User: I want to learn what makes a nanobody better against one target, a ketosteroid isomerase-like protein from Actinomycetes.
Target sequence: MSATPATSATSFTVPFDPERPDLTADTDIQNEIFIQVFNSGDGELFNRLYLDDSISNFSGEPLTGAARLAFFKEFLASKPTLEARVTHSYVAGDVALIGVEYAIDSTGPDGEPVRLEGVCTDVLRKTEDGRWLMAIDRPVAATGLVADQ
Starting nanobody: QVQLQESGGGLVQAGGSLRLSCAASGGTLSRYDMAWFRQAPGKAREFAAGINALGSITDYEDSVKGRFTISRDNAKNTMYLQMNSLKPEDTAVYYCAAGRLKGLGVYRDEDDYDYWGKGTQVTVSS

Predicted structure:
Amino acid sequence: MSATPATSATSFTVPFDPERPDLTADTDIQNEIFIQVFNSGDGELFNRLYLDDSISNFSGEPLTGAARLAFFKEFLASKPTLEARVTHSYVAGDVALIGVEYAIDSTGPDGEPVRLEGVCTDVLRKTEDGRWLMAIDRPVAATGLVADQ
Amino acid sequence: QVQLQESGGGLVQAGGSLRLSCAASGGTLSRYDMAWFRQAPGKAREFAAGINALGSITDYEDSVKGRFTISRDNAKNTMYLQMNSLKPEDTAVYYCAAGRLKGLGVYRDEDDYDYWGKGTQVTVSS
């Protein structure tokens, strides 16, 4: 009796192993994996795209470990939607620096849409077993996110 | 240039409810993280409730958790604090505050907020 395949990412357009994800050094694949996992709303899965010692600045403060996981779970539970485009990429050995333009859409507590845009600098690091994972992210919201002029 | 104006304070008996409003002008609230702080007589001003710019994350000081609900209505450019099951120790001047985007979390430090209303008095009697 054959077992079900190990991957649980059959609803994703770019397949990956959800237990041991690999963003790869290919920025198209990397970007698509990041977007589809963000958009899944699954904060534990999203956290697996990050190295254990990674720093995430999505909250506006450098979060690590359990605090990072807790933030991702809470934030992504609201099911925000990410769009992102890689603007530049540099790979030096086991380190990659990626520039990204992003937009995040969400529904506010009053049911009205909210959209935030910005740029992010991502640093990925290649693990000893050859997987690429997020080491540092640093999103910066664009000053023109709100058209209130 | 954001200007904030609180309303809805007053005198209420213990166990009662109030709804505070914070109306903004000179800017759009969706650009800002928002919070309510309160200051009891003779005490430092302290965080009560906060909501991020997306409205996706809220946070509450432990003594109000489950009784207070922060919300925002971007169409009316207004933030609210629904206060239920009020206790005498909730008596304070309540301030709304707005801070420039720092990230997607909620911040409890007064120094993260640049714009402040003048405050509205809430008095809870026994």
Which part of the target matters here, and what do we know about the starting pose?

Advisor: The site is mostly nonpolar. Phe71 and Phe75 lie on a helix, Ile104, Val114 and Leu116 on strands, and Phe58 in a loop. Polar groups such as Ser59, Glu61, Glu74 and Asp110 sit around them. The starting nanobody has no reliably predicted placement on this site. Every statement about binding here rests on a computed estimate of the interface, and the structures are models too; none of it is measured. Numbers simply count along each chain as shown, not by an antibody scheme.

User: Take G105L first, in the third CDR loop. What does it do?

Advisor: With no dependable pose, Gly105 has no contacts to describe. The variant is predicted to impair binding, so the baseline stays as it is. Leu105 has no trustworthy contacts either. The added bulk may not suit this spot, but that is only an inference.

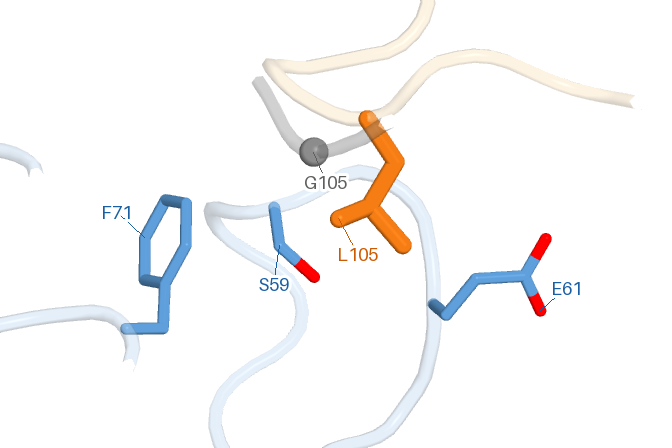
Close-up of G105L, with the old side chain in gray, the new one in orange and the target's Ser59, Glu61 and Phe71 in blue. The close-ups each come from a single predicted structure, whose polar contacts are dashed; some don't hold up in repeat predictions, and the text doesn't count them.

User: And Y107F, in the same loop?

Advisor: Tyr107 has no settled contacts in the baseline. The calculation disfavors the variant, and the baseline is kept. Phe107 is not placed with confidence. The mutation removes only a hydroxyl, so lost polar bonding is a possible reason.

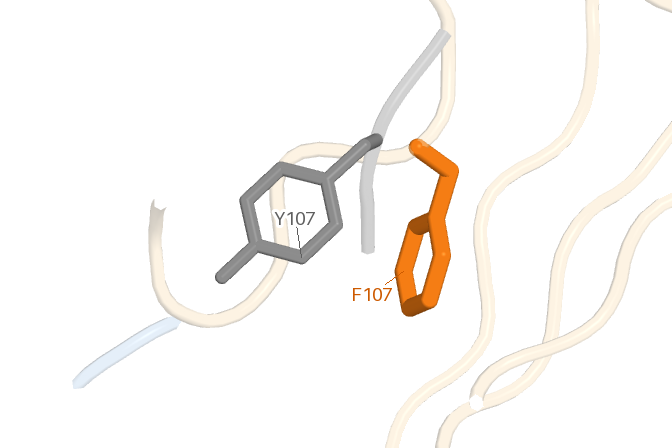
Close-up of Y107F, with the old binder laid onto the new pose and no target residue close enough to be drawn.

User: What if Y107F is joined by a change in the second CDR, as I51D/Y107F?

Advisor: Neither Ile51 nor Tyr107 has a contact we can rely on. Predicted affinity decreases, and the baseline does not change. The new pair has no clear placement. Y107F is disfavored by itself, so this variant cannot show what Asp51 adds.

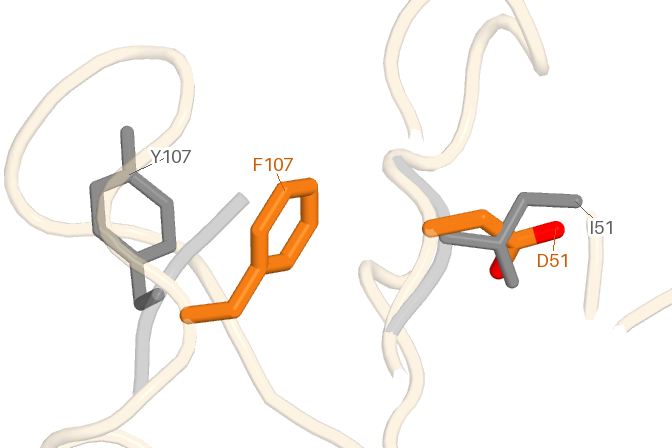
Close-up of Y107F and I51D, with the old binder laid onto the new pose and no target residue close enough to be drawn.

User: Next is L54G, also in the second CDR.

Advisor: Leu54 is another residue whose partners are unresolved. The variant is predicted to diminish binding and is not carried forward. Gly54 has no defined contacts. Losing a nonpolar side chain near a nonpolar site is a plausible cause.

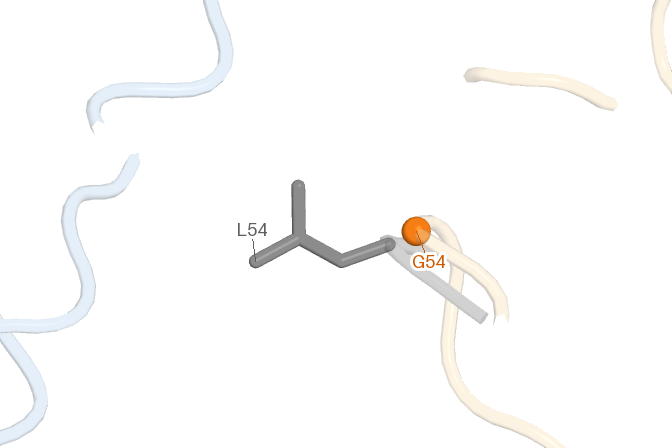
Close-up of L54G, with the old binder laid onto the new pose and no target residue close enough to be drawn.

User: Consider D33A/K102N, one mutation in the first CDR and one in the third.

Advisor: Asp33 and Lys102 both start without a reliable position. The variant is predicted to improve binding and becomes the baseline. Ala33 makes no steady contact, while Asn102 lightly touches the target's Phe58, Tyr102, Leu116, Pro139 and Ala141. Removing two charges may suit this largely nonpolar surface, though the credit cannot be divided between them.

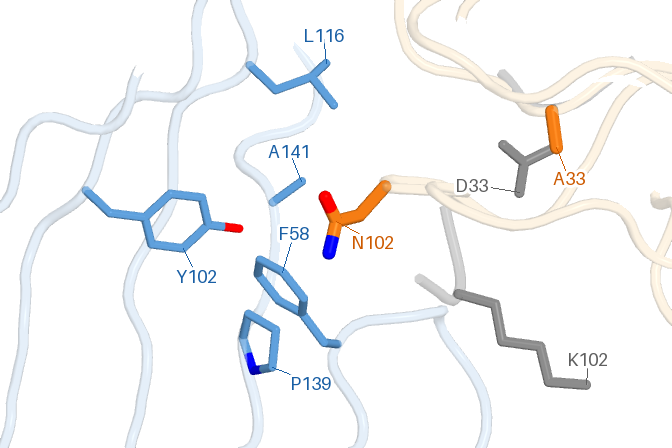
Close-up of K102N and D33A, with the old binder laid onto the new pose and the target's Phe58, Tyr102, Leu116, Pro139 and Ala141 drawn.

User: From that baseline, what about G103N?

Advisor: Gly103 has no steady target contact. Even so, the variant is predicted to impair binding severely, and the baseline holds. Asn103 has no dependable pose. The contacts don't explain the size of the drop; a side chain may simply be unwelcome here.

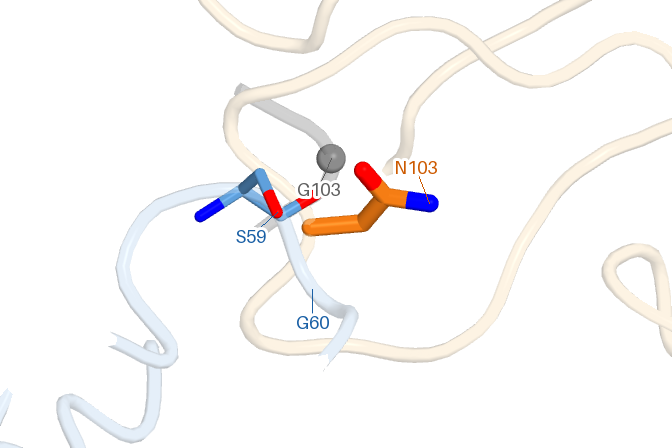
Close-up of G103N, with the target's Ser59 and Gly60 drawn.

User: Now N52T/L54R, both in the second CDR.

Advisor: Asn52 grazes the target's Phe75. Leu54 is buried more deeply, against Phe75, Ile104, Ser106, Val114 and Leu116. Predicted affinity decreases sharply, so the baseline remains. Neither new residue is confidently placed. A charged arginine is a poor match for Leu54's nonpolar surroundings, but the two mutations are not separated.

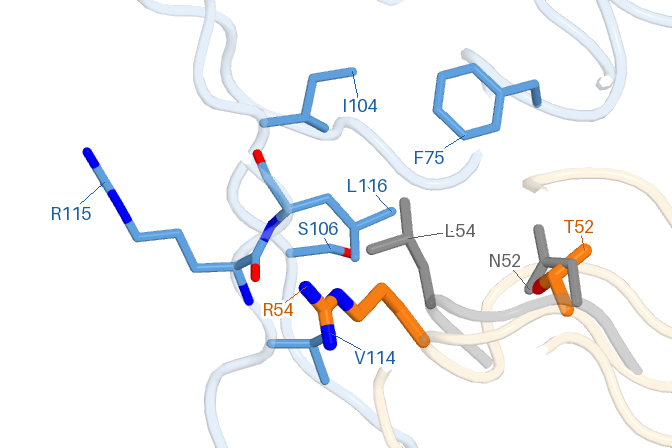
Close-up of L54R and N52T, with the variant laid onto the baseline's pose and the target's Phe75, Ile104, Ser106, Val114, Arg115 and Leu116 drawn.

User: How about R31Y/I57T/G105D, one mutation in each CDR?

Advisor: Arg31 lies along the target's Leu116, Ala142 and Thr143, and its side chain hydrogen-bonds to the backbone of Ala142 and Thr143. Ile57 rests on Glu74 and Phe75, and Gly105 comes near Ser59 and Phe71. The calculation strongly disfavors the variant, which is dropped. None of the new contacts is resolved. Losing arginine's hydrogen bonds could contribute, but no single mutation can be blamed.

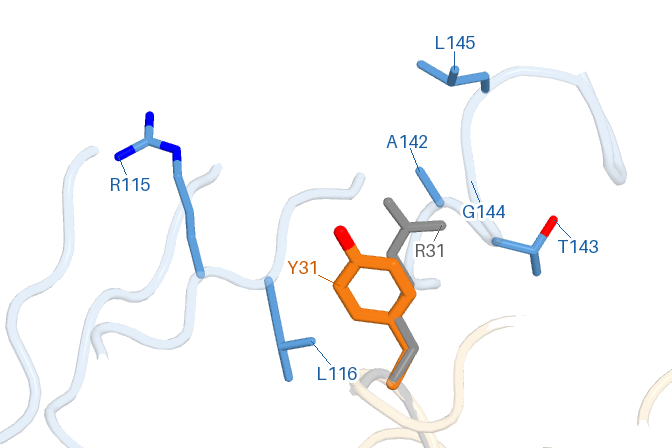
Close-up of R31Y, with the variant laid onto the baseline's pose and the target's Arg115, Leu116, Ala142, Thr143, Gly144 and Leu145 drawn.

User: And N52V without a partner?

Advisor: Asn52 has only its slight contact with the target's Phe75. The variant is predicted to diminish binding greatly, leaving the baseline in place. Val52 has no clear pose. So small a contact doesn't account for the loss, although the missing polar amide may matter.

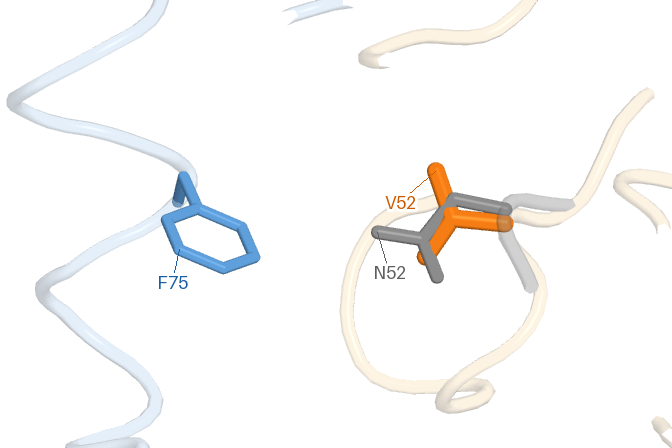
Close-up of N52V, with the variant laid onto the baseline's pose and the target's Phe75 drawn.

User: What happens with L54G/I57L/T58V, all in the second CDR?

Advisor: Leu54 fills the nonpolar patch around the target's Phe75 and Leu116, Ile57 covers Glu74 and Phe75, and Thr58 has no steady contact. Binding is predicted to be heavily impaired, and the baseline stands. The new residues lack a reliable placement. Emptying position 54 probably costs nonpolar contact, but the other two mutations may share the blame.

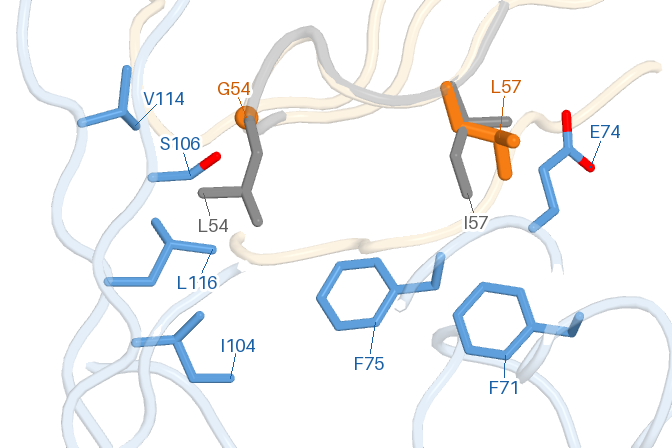
Close-up of L54G and I57L, with the variant laid onto the baseline's pose and the target's Phe71, Glu74, Phe75, Ile104, Ser106, Val114 and Leu116 drawn.

User: Position 105 again, this time G105I?

Advisor: Gly105 sits lightly beside the target's Ser59 and Phe71. Predicted affinity decreases, and the baseline is retained. Ile105 has no settled contacts. As with leucine, a bulky side chain may be too large for this spot.

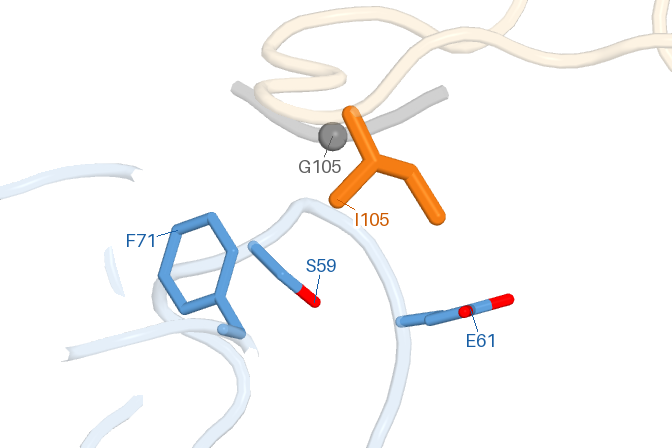
Close-up of G105I, with the target's Ser59, Glu61 and Phe71 drawn.

User: Then I57R/L104F, spanning the second and third CDRs?

Advisor: Ile57 contacts the target's Glu74 and Phe75, while Leu104 nestles among Phe58, Phe71 and Phe75. The variant is strongly disfavored by the calculation and is set aside. Neither replacement is placed reliably. Arginine could in principle attract Glu74, so charge offers no simple explanation; phenylalanine may be too big at 104.

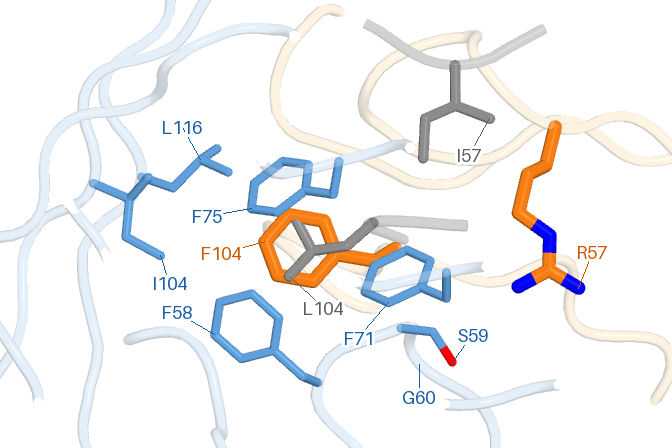
Close-up of L104F and I57R, with the target's Phe58, Ser59, Gly60, Phe71, Phe75, Ile104 and Leu116 drawn.

User: Does S56G/L104F tell us more?

Advisor: Ser56 skims the target's Phe75 and Ser78, and Leu104 has the same three phenylalanine neighbors as before. The variant is predicted to impair binding by a wide margin, so the baseline persists. Again the new contacts are undefined. Size at 104 remains a suspect, but L104F has yet to appear by itself.

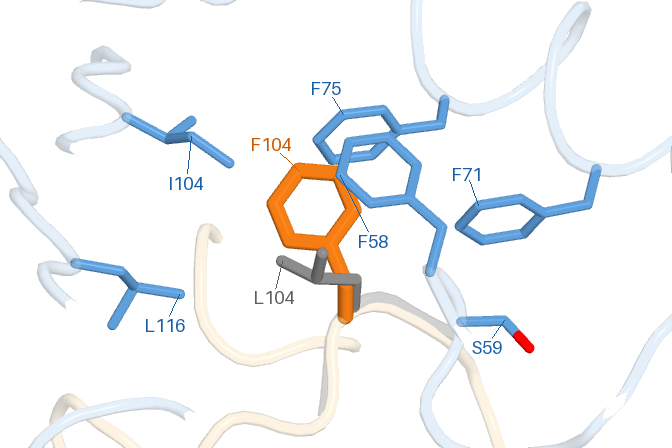
Close-up of L104F, with the variant laid onto the baseline's pose and the target's Phe58, Ser59, Phe71, Phe75, Ile104 and Leu116 drawn.

User: Try S30G/N52R/Y107E, again touching all three CDRs.

Advisor: Ser30 brushes the target's Leu116 and Asn52 brushes Phe75. Tyr107's side chain hydrogen-bonds to the backbone of Ser59. Predicted affinity decreases markedly, and nothing is carried forward. No replacement has a trustworthy pose. The added charges may suit the site poorly, but the effects cannot be separated.

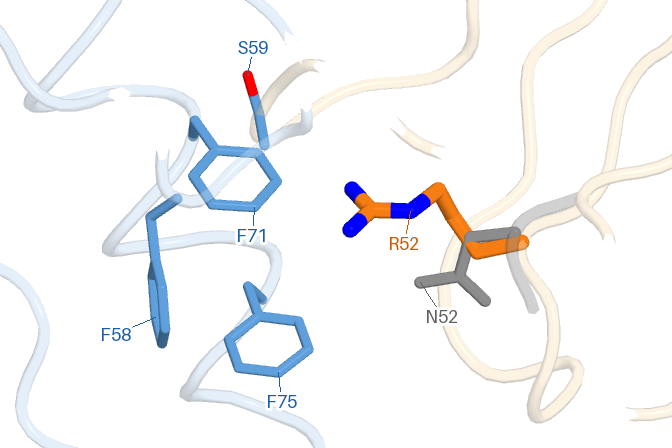
Close-up of N52R, with the variant laid onto the baseline's pose and the target's Phe58, Ser59, Phe71 and Phe75 drawn.

User: What about L54F as a single mutation?

Advisor: Leu54 is set against the target's Phe75, Ile104, Ser106, Val114 and Leu116. The variant is predicted to boost binding greatly and becomes the baseline. Phe54 keeps all five neighbors, but the pose shifts. Ala53 now meets Leu116, Arg72 meets Pro109 and Leu101 meets Gly60. In exchange, Arg31 and Tyr107 lose their hydrogen bonds to the backbone of Thr143 and Ser59, and Leu104 leaves Phe71. The larger aromatic ring probably fills the nonpolar patch better.

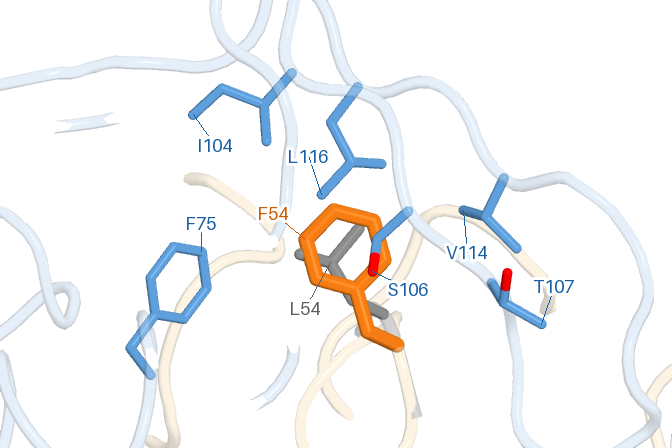
Close-up of L54F, with the target's Phe75, Ile104, Ser106, Thr107, Val114 and Leu116 drawn.

User: Starting from there, F54D/N102I/L104I?

Advisor: Phe54 occupies that nonpolar patch. Asn102's side chain hydrogen-bonds to the backbone of the target's Phe58 and Pro139, and Leu104 lies against Phe58, Phe75, Ile104 and Pro139. The calculation disfavors the variant by a large margin, so the baseline is unchanged. The new residues have no dependable contacts. A charge at 54 and the loss of asparagine's polar group are both likely costs, but their shares are unknown.

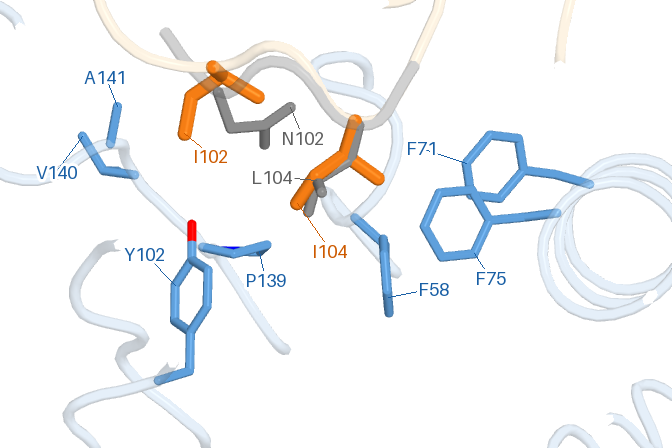
Close-up of L104I and N102I, with the variant laid onto the baseline's pose and the target's Phe58, Phe71, Phe75, Tyr102, Pro139, Val140 and Ala141 drawn.

User: And L104V by itself?

Advisor: Leu104 touches the target's Phe58, Phe75, Ile104 and Pro139. The variant is predicted to diminish binding strongly and is rejected. Val104 reaches only Phe71 and Phe75. Gly105 gains a backbone-to-backbone hydrogen bond with Ser59, but Leu101 loses Gly60, Asn102 its bond to Pro139 and Arg108 its backbone bond to Glu61. The shorter side chain probably covers too little of the nonpolar surface.

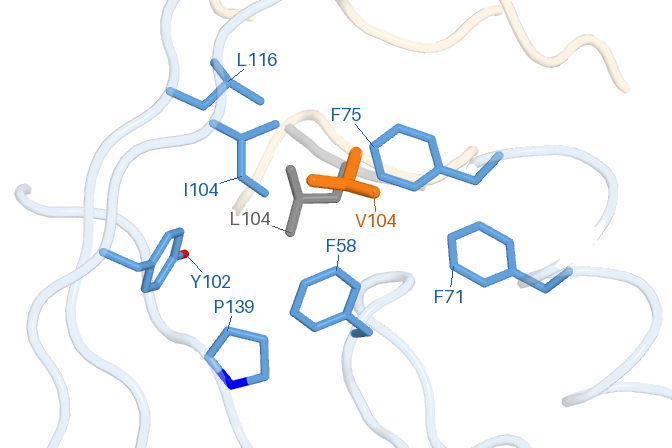
Close-up of L104V, with the target's Phe58, Phe71, Phe75, Tyr102, Ile104, Leu116 and Pro139 drawn.

User: What does I57V/T58S/R100Q do?

Advisor: Ile57 adjoins the target's Phe71, Glu74 and Phe75, Thr58 lightly meets Glu74, and Arg100 lightly meets Ala141. The variant is predicted to improve binding and becomes the baseline. Val57 keeps all three neighbors, Ser58 makes a backbone hydrogen bond to Glu74, and Gln100 lightly touches Ala141 and Gly144. Leu104 also gains Leu116. The new hydrogen bond may help, but the three mutations share the credit.

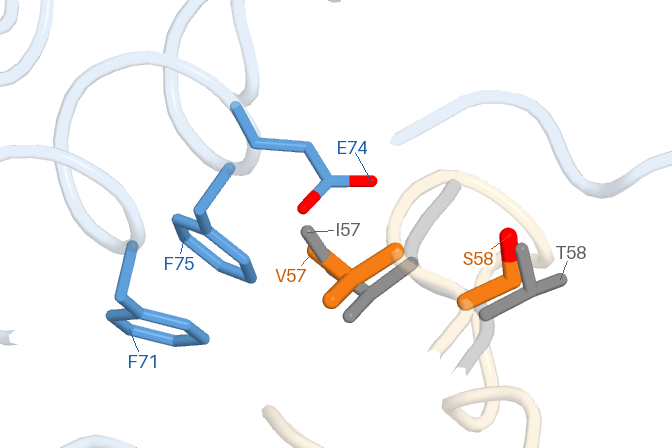
Close-up of I57V and T58S, with the target's Phe71, Glu74 and Phe75 drawn.

User: Which design is best overall, and how far can its model be trusted?

Advisor: That last baseline is the best. It is predicted to bind far better than the start, with a moderately confident interface; whether it really binds is unknown.
Final sequence: QVQLQESGGGLVQAGGSLRLSCAASGGTLSRYAMAWFRQAPGKAREFAAGINAFGSVSDYEDSVKGRFTISRDNAKNTMYLQMNSLKPEDTAVYYCAAGQLNGLGVYRDEDDYDYWGKGTQVTVSS

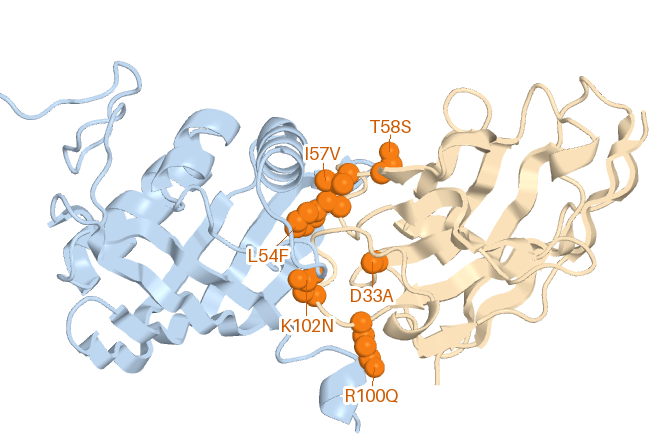
The whole final complex, with the target in pale blue, the binder in pale orange and the side chains that differ from the start as orange spheres.

User: So what does this target want from a binder?

Advisor: The predictions favor a large nonpolar side chain at position 54, facing the target's Phe75, Ile104, Val114 and Leu116. Phenylalanine beats leucine there in a direct comparison. Glycine is disfavored, and arginine and aspartate appear only in losing combinations. Position 104 favors leucine: valine alone is much worse, while isoleucine and phenylalanine fail only alongside other mutations.

At 57, a compact nonpolar residue next to Phe71 and Phe75 looks suitable, with valine in the best design, though its own effect is never isolated. Asparagine at 102 offers polar bonds to the backbone of Phe58 and Pro139, but its credit is shared too. Keeping Asn52 and Tyr107 is also favored, with less certainty about why.

Glycine is the safer choice at 103 and 105, where the larger side chains tried are all disfavored. Avoid putting charge into the nonpolar patch. Around the edge, backbone hydrogen bonds reach Glu61, Glu74 and Asp110, but the binder's Asp73 sits near Asp110, a like-charge pairing that is best not reinforced.